A methionine in a target loop lay amid the binding site, with a glutamate-bearing loop, hydrophobic strands and a helix making up the rest. The target was a DUF4265 domain-containing protein from Gammaproteobacteria, possibly a single domain of it, and the binder was a nanobody. All structures and outcomes described here were predicted by a model, and none was measured.

Target sequence: MIKDVSIVFPGEGLTTGCEVEEIGKDLYILREHPLMSDSAMYGDTIEAVEDSPGQIRFVKVVQESDSQMYDFILTKEIVESEQFKKLKVRLSDNNIFWQNDFGGCFTCFVPQGCSIDIEHEIKQIIT

Starting nanobody, the first working design: DVQLQASGGGSVQAGGSLRLSCVASQNINDDTIGGWYRQVPGSQRERVALIFQDFINYAGSVEGRFTISRDNAKNSIYLQMNNLKPEDSAVYYCRAIIVFAYWGQGTQVTVSS

Numbering runs sequentially along each chain, not by an antibody scheme. Every replacement was made in the binder.

## Mutant 1: positions 52, 59 and 99

This mutant had methionine in place of Phe52, glutamine in place of Ala59 and isoleucine in place of Val99. In CDR2, Phe52 had rested on target Met36 and Phe102, and Ala59 had grazed Gly11 and Glu12. In CDR3, Val99 had shared a backbone hydrogen bond with target Ile73.

The mutant ranked lower and was dropped. It had no reliable pose, so the loss of aromatic packing at 52 was only one possible cause.

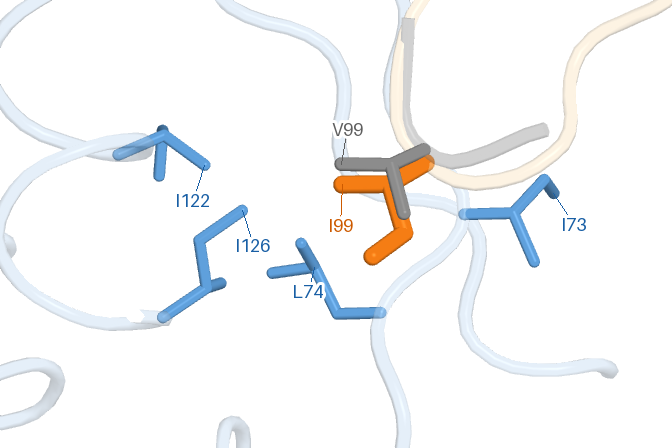
Isoleucine in place of Val99 near target Ile73 and Ile126, with the old side chain gray, the new one orange and target residues blue. Here and below, any dashes link polar atoms that lie close in one sampled model; the description keeps to bonds found in a majority of the models.

## Mutant 2: positions 53, 55 and 57

Within CDR2 came valine in place of Gln53, valine in place of Phe55 and histidine in place of Asn57. Gln53 had brushed target Phe102, Phe55 had lain against Met36, and Asn57 had hydrogen-bonded to the backbone of Glu12 and Gly13.

The combination was computed to be strongly unfavorable. The model could not place it with confidence, leaving the cause unknown.

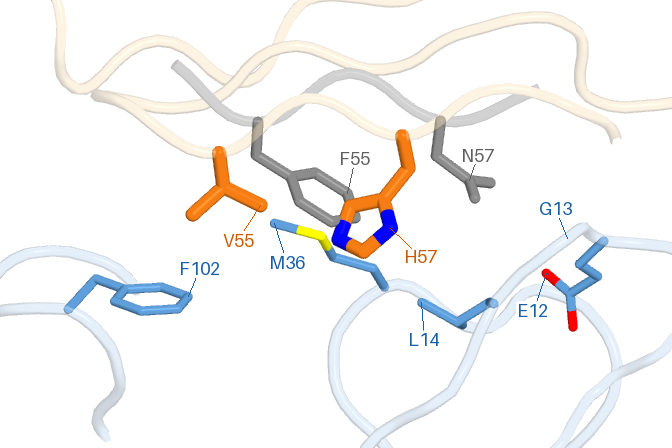
Histidine in place of Asn57 and valine in place of Phe55, near target Glu12, Gly13 and Met36.

## Mutant 3: positions 31, 55 and 95

The replacements were phenylalanine in place of Asp31, isoleucine in place of Phe55 and tyrosine in place of Arg95. Asp31, in CDR1, had just reached target Ile73, Phe55 had touched Met36, and Arg95, in CDR3, had formed a salt bridge with Asp71.

The mutant came out far behind in the prediction, with no dependable pose. Tyrosine cannot supply a positive charge, so losing the salt bridge probably contributed.

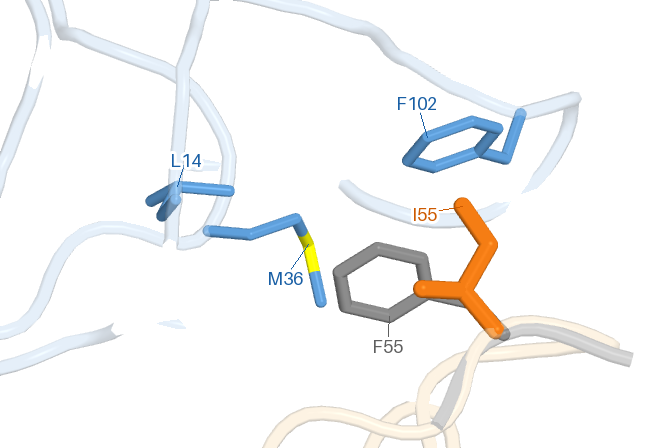
Isoleucine in place of Phe55, overlaid on the earlier pose near target Met36 and Phe102.

## Mutant 4: positions 50, 55 and 57

CDR2 received tyrosine in place of Leu50, tyrosine in place of Phe55 and aspartate in place of Asn57. Leu50 and Phe55 had both leaned on target Met36, while Asn57 had bonded to the backbone of Glu12 and Gly13.

These changes were expected to reduce affinity sharply, and the binding geometry was unresolved. Crowding around target Met36 or repulsion from Glu12 might have been responsible.

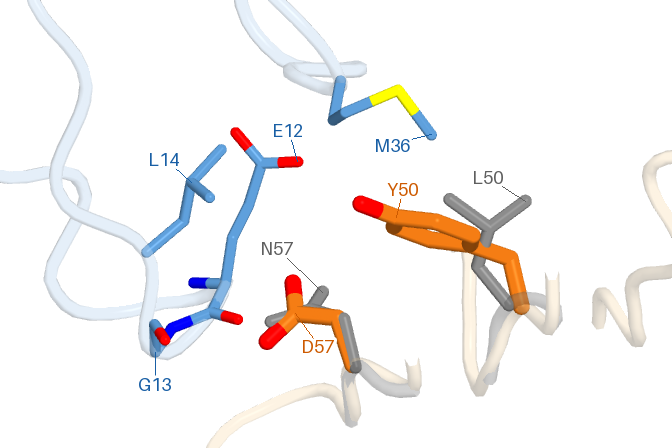
Aspartate in place of Asn57 and tyrosine in place of Leu50, overlaid on the earlier pose near target Glu12 and Met36.

## Mutant 5: position 100

The only replacement was methionine in place of Phe100. This CDR3 ring had sat against target Phe72 and the helix residues Glu119, Ile122, Lys123 and Ile126.

The mutant ranked lower and gave no trustworthy pose. In this background, the interface may have depended on the ring's broad, rigid surface.

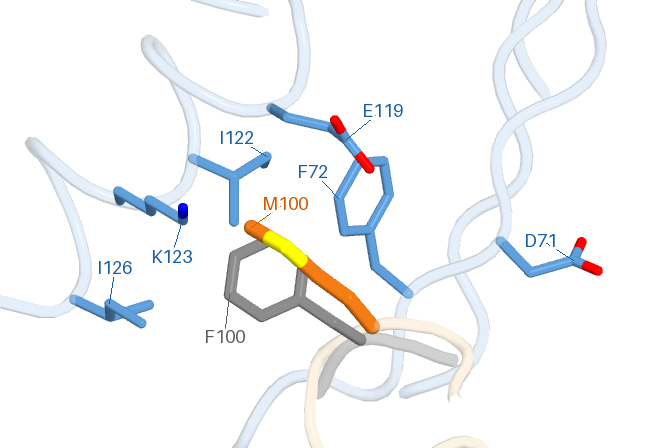
Methionine in place of Phe100, near target Phe72, Ile122 and Ile126.

## Mutant 6: positions 53 and 100

Here there was lysine in place of Gln53, which had grazed target Phe102, and glutamate in place of Phe100, which had nestled between Phe72 and the helix.

The pair was computed to be highly unfavorable, so the starting nanobody remained the working design. No clear pose emerged, but a carboxylate would plausibly be costly in a largely hydrophobic patch beside target Glu119.

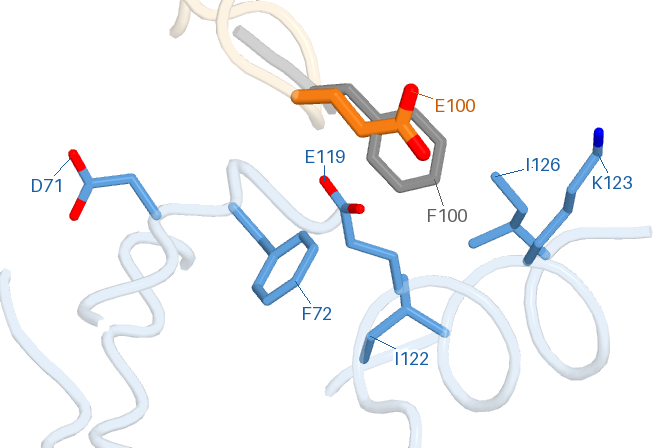
Glutamate in place of Phe100, overlaid on the earlier pose near target Phe72 and Glu119.

## Mutant 7: positions 31 and 57

This mutant carried asparagine in place of Asp31, which had brushed target Ile73, and leucine in place of Asn57, which had bonded to the backbone of Glu12 and Gly13.

It came out ahead in the prediction and became the working design. Asn31 stayed peripheral, Leu57 traded the hydrogen bonding for packing on target Leu14, and binder Phe52 gained contact with target Cys105. Added hydrophobic burial may have helped, as may removing a negative charge near an acidic target, but the two were not separated.

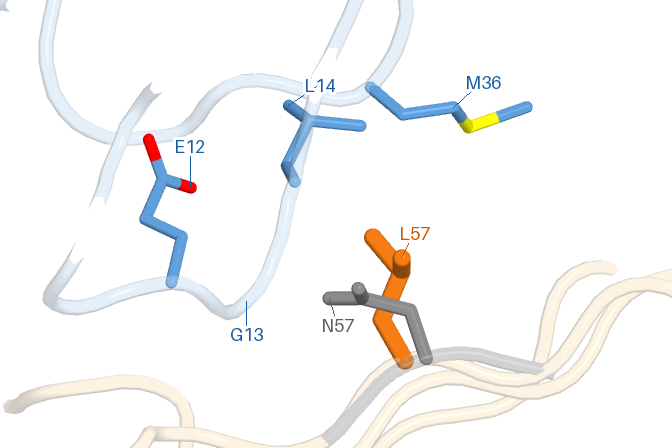
Leucine in place of Asn57, near target Glu12, Gly13 and Leu14.

## Mutant 8: positions 31, 33 and 57

Aspartate in place of Asn31 and asparagine in place of Leu57 restored the starting residues, alongside glutamine in place of Ile33 in CDR1. Asn31 had grazed target Ile73, Ile33 had pressed against it, and Leu57 had touched Leu14.

The mutant ranked about level, and the working design stayed. Asn57 recovered its hydrogen bonding, Gln33 only skimmed target Met36, and binder Phe52 reached target Ile73. Since Gln33 was the only difference from the start, it seemed to offset the reversions, perhaps by making room for Phe52.

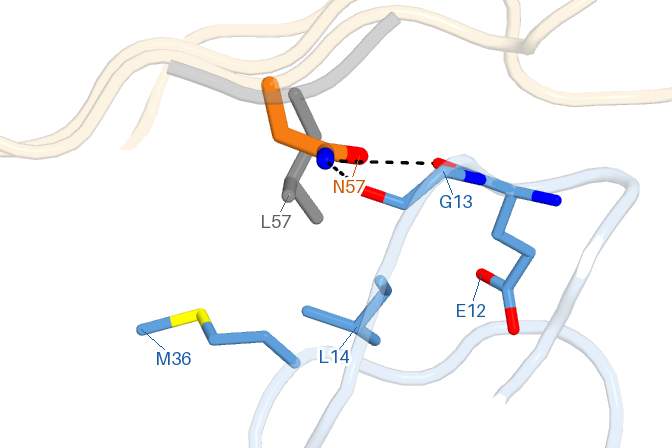
Asparagine in place of Leu57, near target Glu12, Gly13 and Leu14.

## Mutant 9: positions 50, 52 and 101

Next came serine in place of Leu50, proline in place of Phe52 and valine in place of Ala101. Leu50 had contacted target Met36, Phe52 had spanned Met36, Phe102 and Cys105, and Ala101, in CDR3, had lain at the edge of Asp71.

A large reduction in affinity was predicted, and the mutant could not be placed reliably. It probably lost much of its hydrophobic surface, and proline may have distorted CDR2.

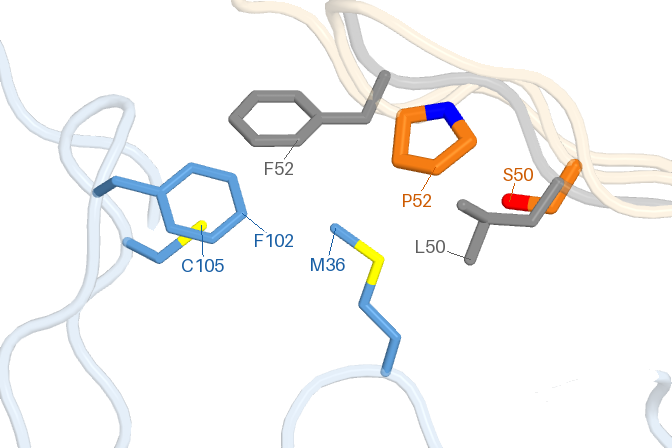
Proline in place of Phe52 and serine in place of Leu50, near target Met36, Phe102 and Cys105.

## Mutant 10: positions 33, 53 and 55

The changes were glutamine in place of Ile33, methionine in place of Gln53 and isoleucine in place of Phe55. Ile33 had rested on target Ile73 and Phe55 on Met36, while Gln53 had no consistent partner.

Together they were expected to enhance affinity, and all were carried forward. Ile55 met target Phe102, Gln33 brushed Met36, and Met53 made no lasting contact. Binder Phe52 again reached target Ile73, suggesting a better fit around that ring. Ile55 had also appeared in mutant 3, so it was unlikely to explain that loss alone.

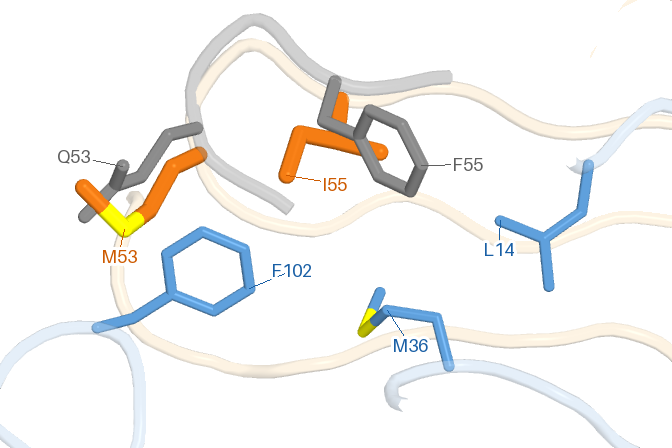
Isoleucine in place of Phe55 and methionine in place of Gln53, near target Met36 and Phe102.

## Mutant 11: position 100

Methionine in place of Phe100 was tried on the updated working design, where the ring still lay against target Phe72 and the helix.

The replacement was computed to be favorable and was kept. Met100 held target Phe72, Glu119, Ile122 and Lys123 but not Ile126. In CDR2, Phe52 gained target Gly103, Met53 gained Phe102, and Leu50 lost its packing on Met36. The same replacement had ranked lower in mutant 5, so its effect depended on the background. A flexible side chain may have let the remodelled CDR2 settle more closely.

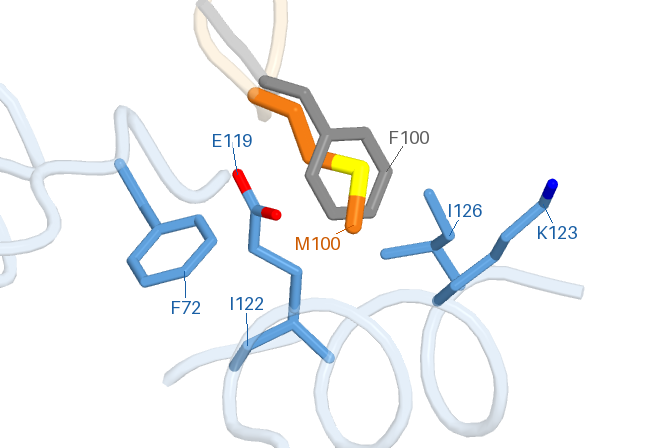
Methionine in place of Phe100, near target Phe72, Glu119, Ile122 and Lys123.

## Mutant 12: positions 50 and 55

This mutant had phenylalanine in place of Leu50, now only grazing target Met36, and valine in place of Ile55, which had bridged Met36 and Phe102.

The prediction was essentially unchanged, and neither replacement was adopted. Both new residues lay against target Met36, but Val55 fell short of Phe102. Binder Asn31 gained a hydrogen bond to the backbone of target Gly103, while framework Arg47 lost its backbone hydrogen bond to target Asp38. Gains and losses apparently cancelled.

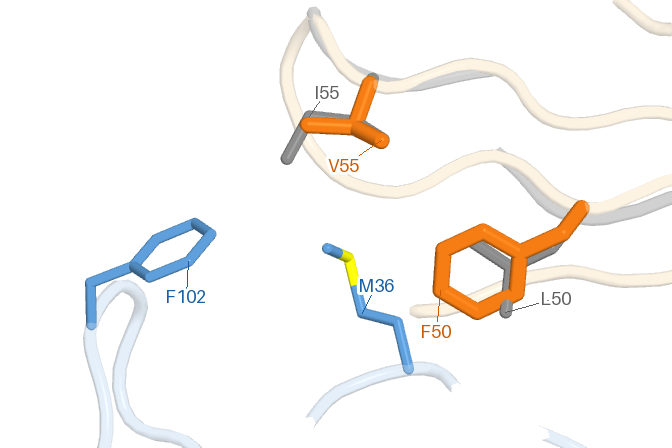
Valine in place of Ile55 and phenylalanine in place of Leu50, near target Met36 and Phe102.

## Mutant 13: positions 33, 57 and 99

The replacements were arginine in place of Gln33, threonine in place of Leu57 and serine in place of Val99. Gln33 had skimmed target Asp71, and Leu57 had rested on Leu14. Val99 had touched target Ile126 and bonded to the Ile73 backbone.

The mutant ranked much lower, without a credible pose. Smaller polar residues at 57 and 99 may have given up too much packing.

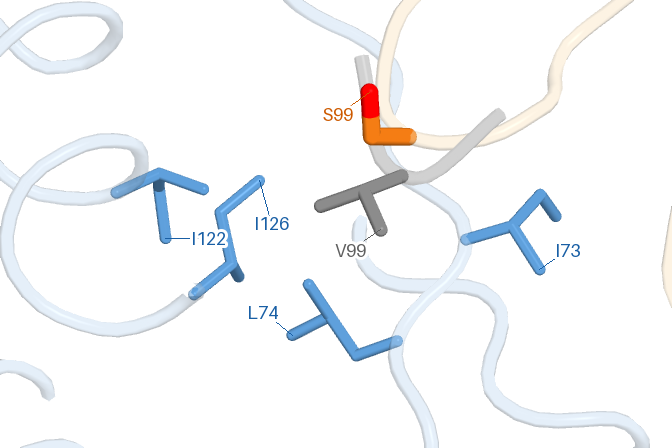
Serine in place of Val99, near target Ile73 and Ile126.

## Mutant 14: positions 52, 53 and 99

Here there was asparagine in place of Phe52, leucine in place of Met53 and tryptophan in place of Val99. Phe52 had covered target Ile73, Phe102, Gly103 and Cys105, and Met53 had touched Phe102. Val99 had engaged target Ile126 and the Ile73 backbone.

The mutant came out behind in the prediction. Asn52 touched only target Met36, while Leu53 retained Phe102. Trp99 kept the backbone bond and spread over target Phe72, Ile122, Lys123 and Ile126, as binder Met100 lost Lys123. The extra helix contact probably could not repay the loss of the ring at 52.

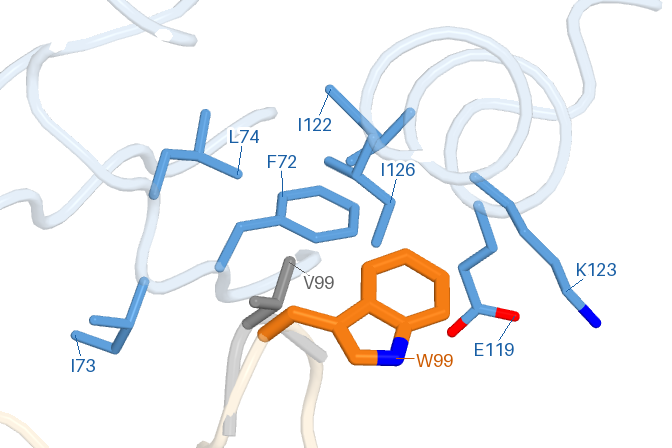
Tryptophan in place of Val99, near target Phe72, Ile122, Lys123 and Ile126.

## Mutant 15: position 95

The single change was glutamine in place of Arg95, the salt-bridge partner of target Asp71.

It was expected to reduce affinity. Gln95 found no stable partner. Binder Phe52 lost target Gly103 and Met53 lost Phe102, though Leu50 regained Met36. This isolated replacement suggested that the salt bridge mattered, perhaps partly by positioning CDR2.

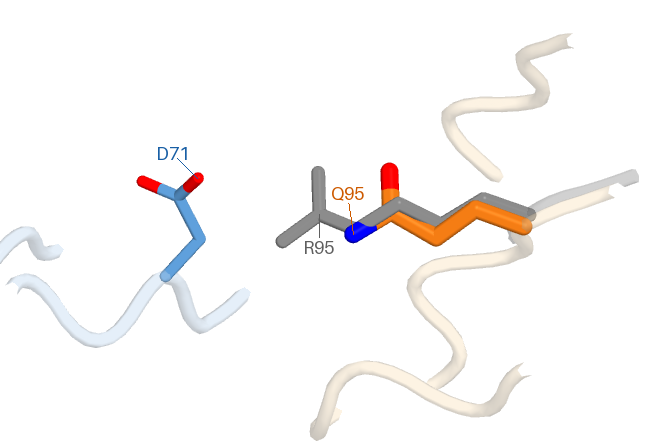
Glutamine in place of Arg95, near target Asp71.

## Mutant 16: positions 52, 57 and 100

This mutant combined histidine in place of Phe52, threonine in place of Leu57 and asparagine in place of Met100. Phe52 had covered the target patch around Phe102, Leu57 had touched Leu14, and Met100 had lain between Phe72 and the helix.

It fell far behind in the prediction, and its pose was uncertain. Making these hydrophobic anchors more polar all at once was the likely cause.

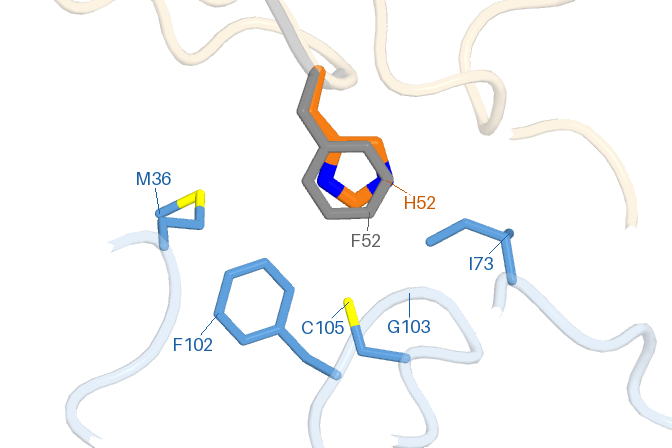
Histidine in place of Phe52, overlaid on the earlier pose near target Ile73, Phe102 and Cys105.

## Mutant 17: positions 33, 55 and 59

The changes were arginine in place of Gln33, methionine in place of Ile55 and histidine in place of Ala59. Gln33 had grazed target Asp71, Ile55 had bridged Met36 and Phe102, and Ala59 had brushed Gly11 and Glu12.

The set was computed to be unfavorable. Arg33 touched target Met36 and formed a salt bridge with Asp71, Met55 kept only Met36, and His59 skimmed Gly11. Binder Asn31 and Tyr37 gained hydrogen bonds to target Gly103 and Asp38, respectively, while Arg47 lost its backbone bond to Asp38. With so many gains, the contacts did not readily explain the result.

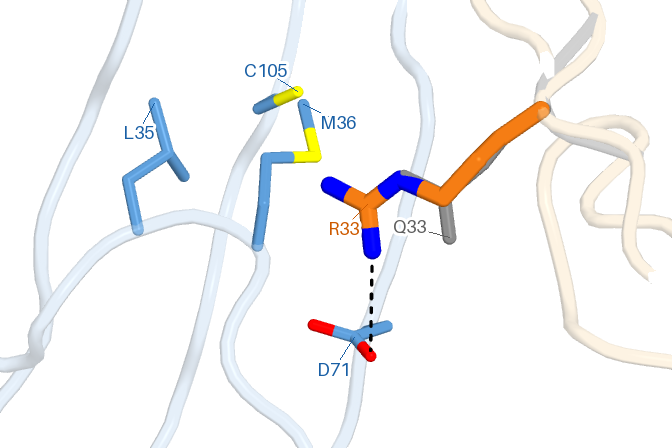
Arginine in place of Gln33, near target Met36 and Asp71.

## What the predictions favored

Mutant 11 was the best design overall, ranking far above the start with a confidently predicted interface. It carried the replacements Asn31, Gln33, Met53, Ile55, Leu57 and Met100.

Final sequence: DVQLQASGGGSVQAGGSLRLSCVASQNINDNTQGGWYRQVPGSQRERVALIFMDIILYAGSVEGRFTISRDNAKNSIYLQMNNLKPEDSAVYYCRAIIVMAYWGQGTQVTVSS

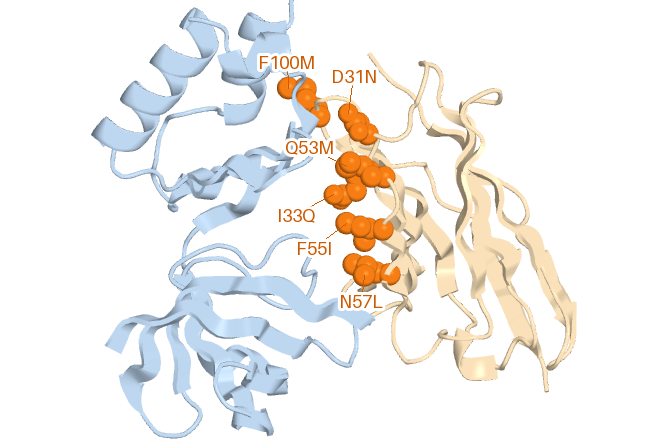
The final complex, with the target pale blue, the binder pale orange and side chains that differ from the start as orange spheres.

The predictions favored a hydrophobic CDR2. Phenylalanine at 52 covered target Ile73, Phe102, Gly103 and Cys105, and every mutant replacing it ranked lower, though always with other changes present. Met53 and Ile55 added packing around target Phe102 and Met36. Leucine at 57 suited target Leu14, although asparagine remained workable beside Gln33.

In CDR3, they favored arginine at 95 opposite target Asp71, with Ile97 and Val99 along the strand bearing Ile73. Position 100 needed a hydrophobic side chain between target Phe72 and the helix: phenylalanine at first, and methionine once CDR1 and CDR2 had changed. Framework Arg47, salt-bridged to target Glu12, and Gly60, bonded to the Gly11 backbone, also held the interface but were never varied.

The predictions argued against removing the charge at 95 and against combinations placing polar or charged residues at 52, 99 or 100. Extra contacts alone did not guarantee a higher rank, and a replacement's value could reverse as the rest of the binder changed.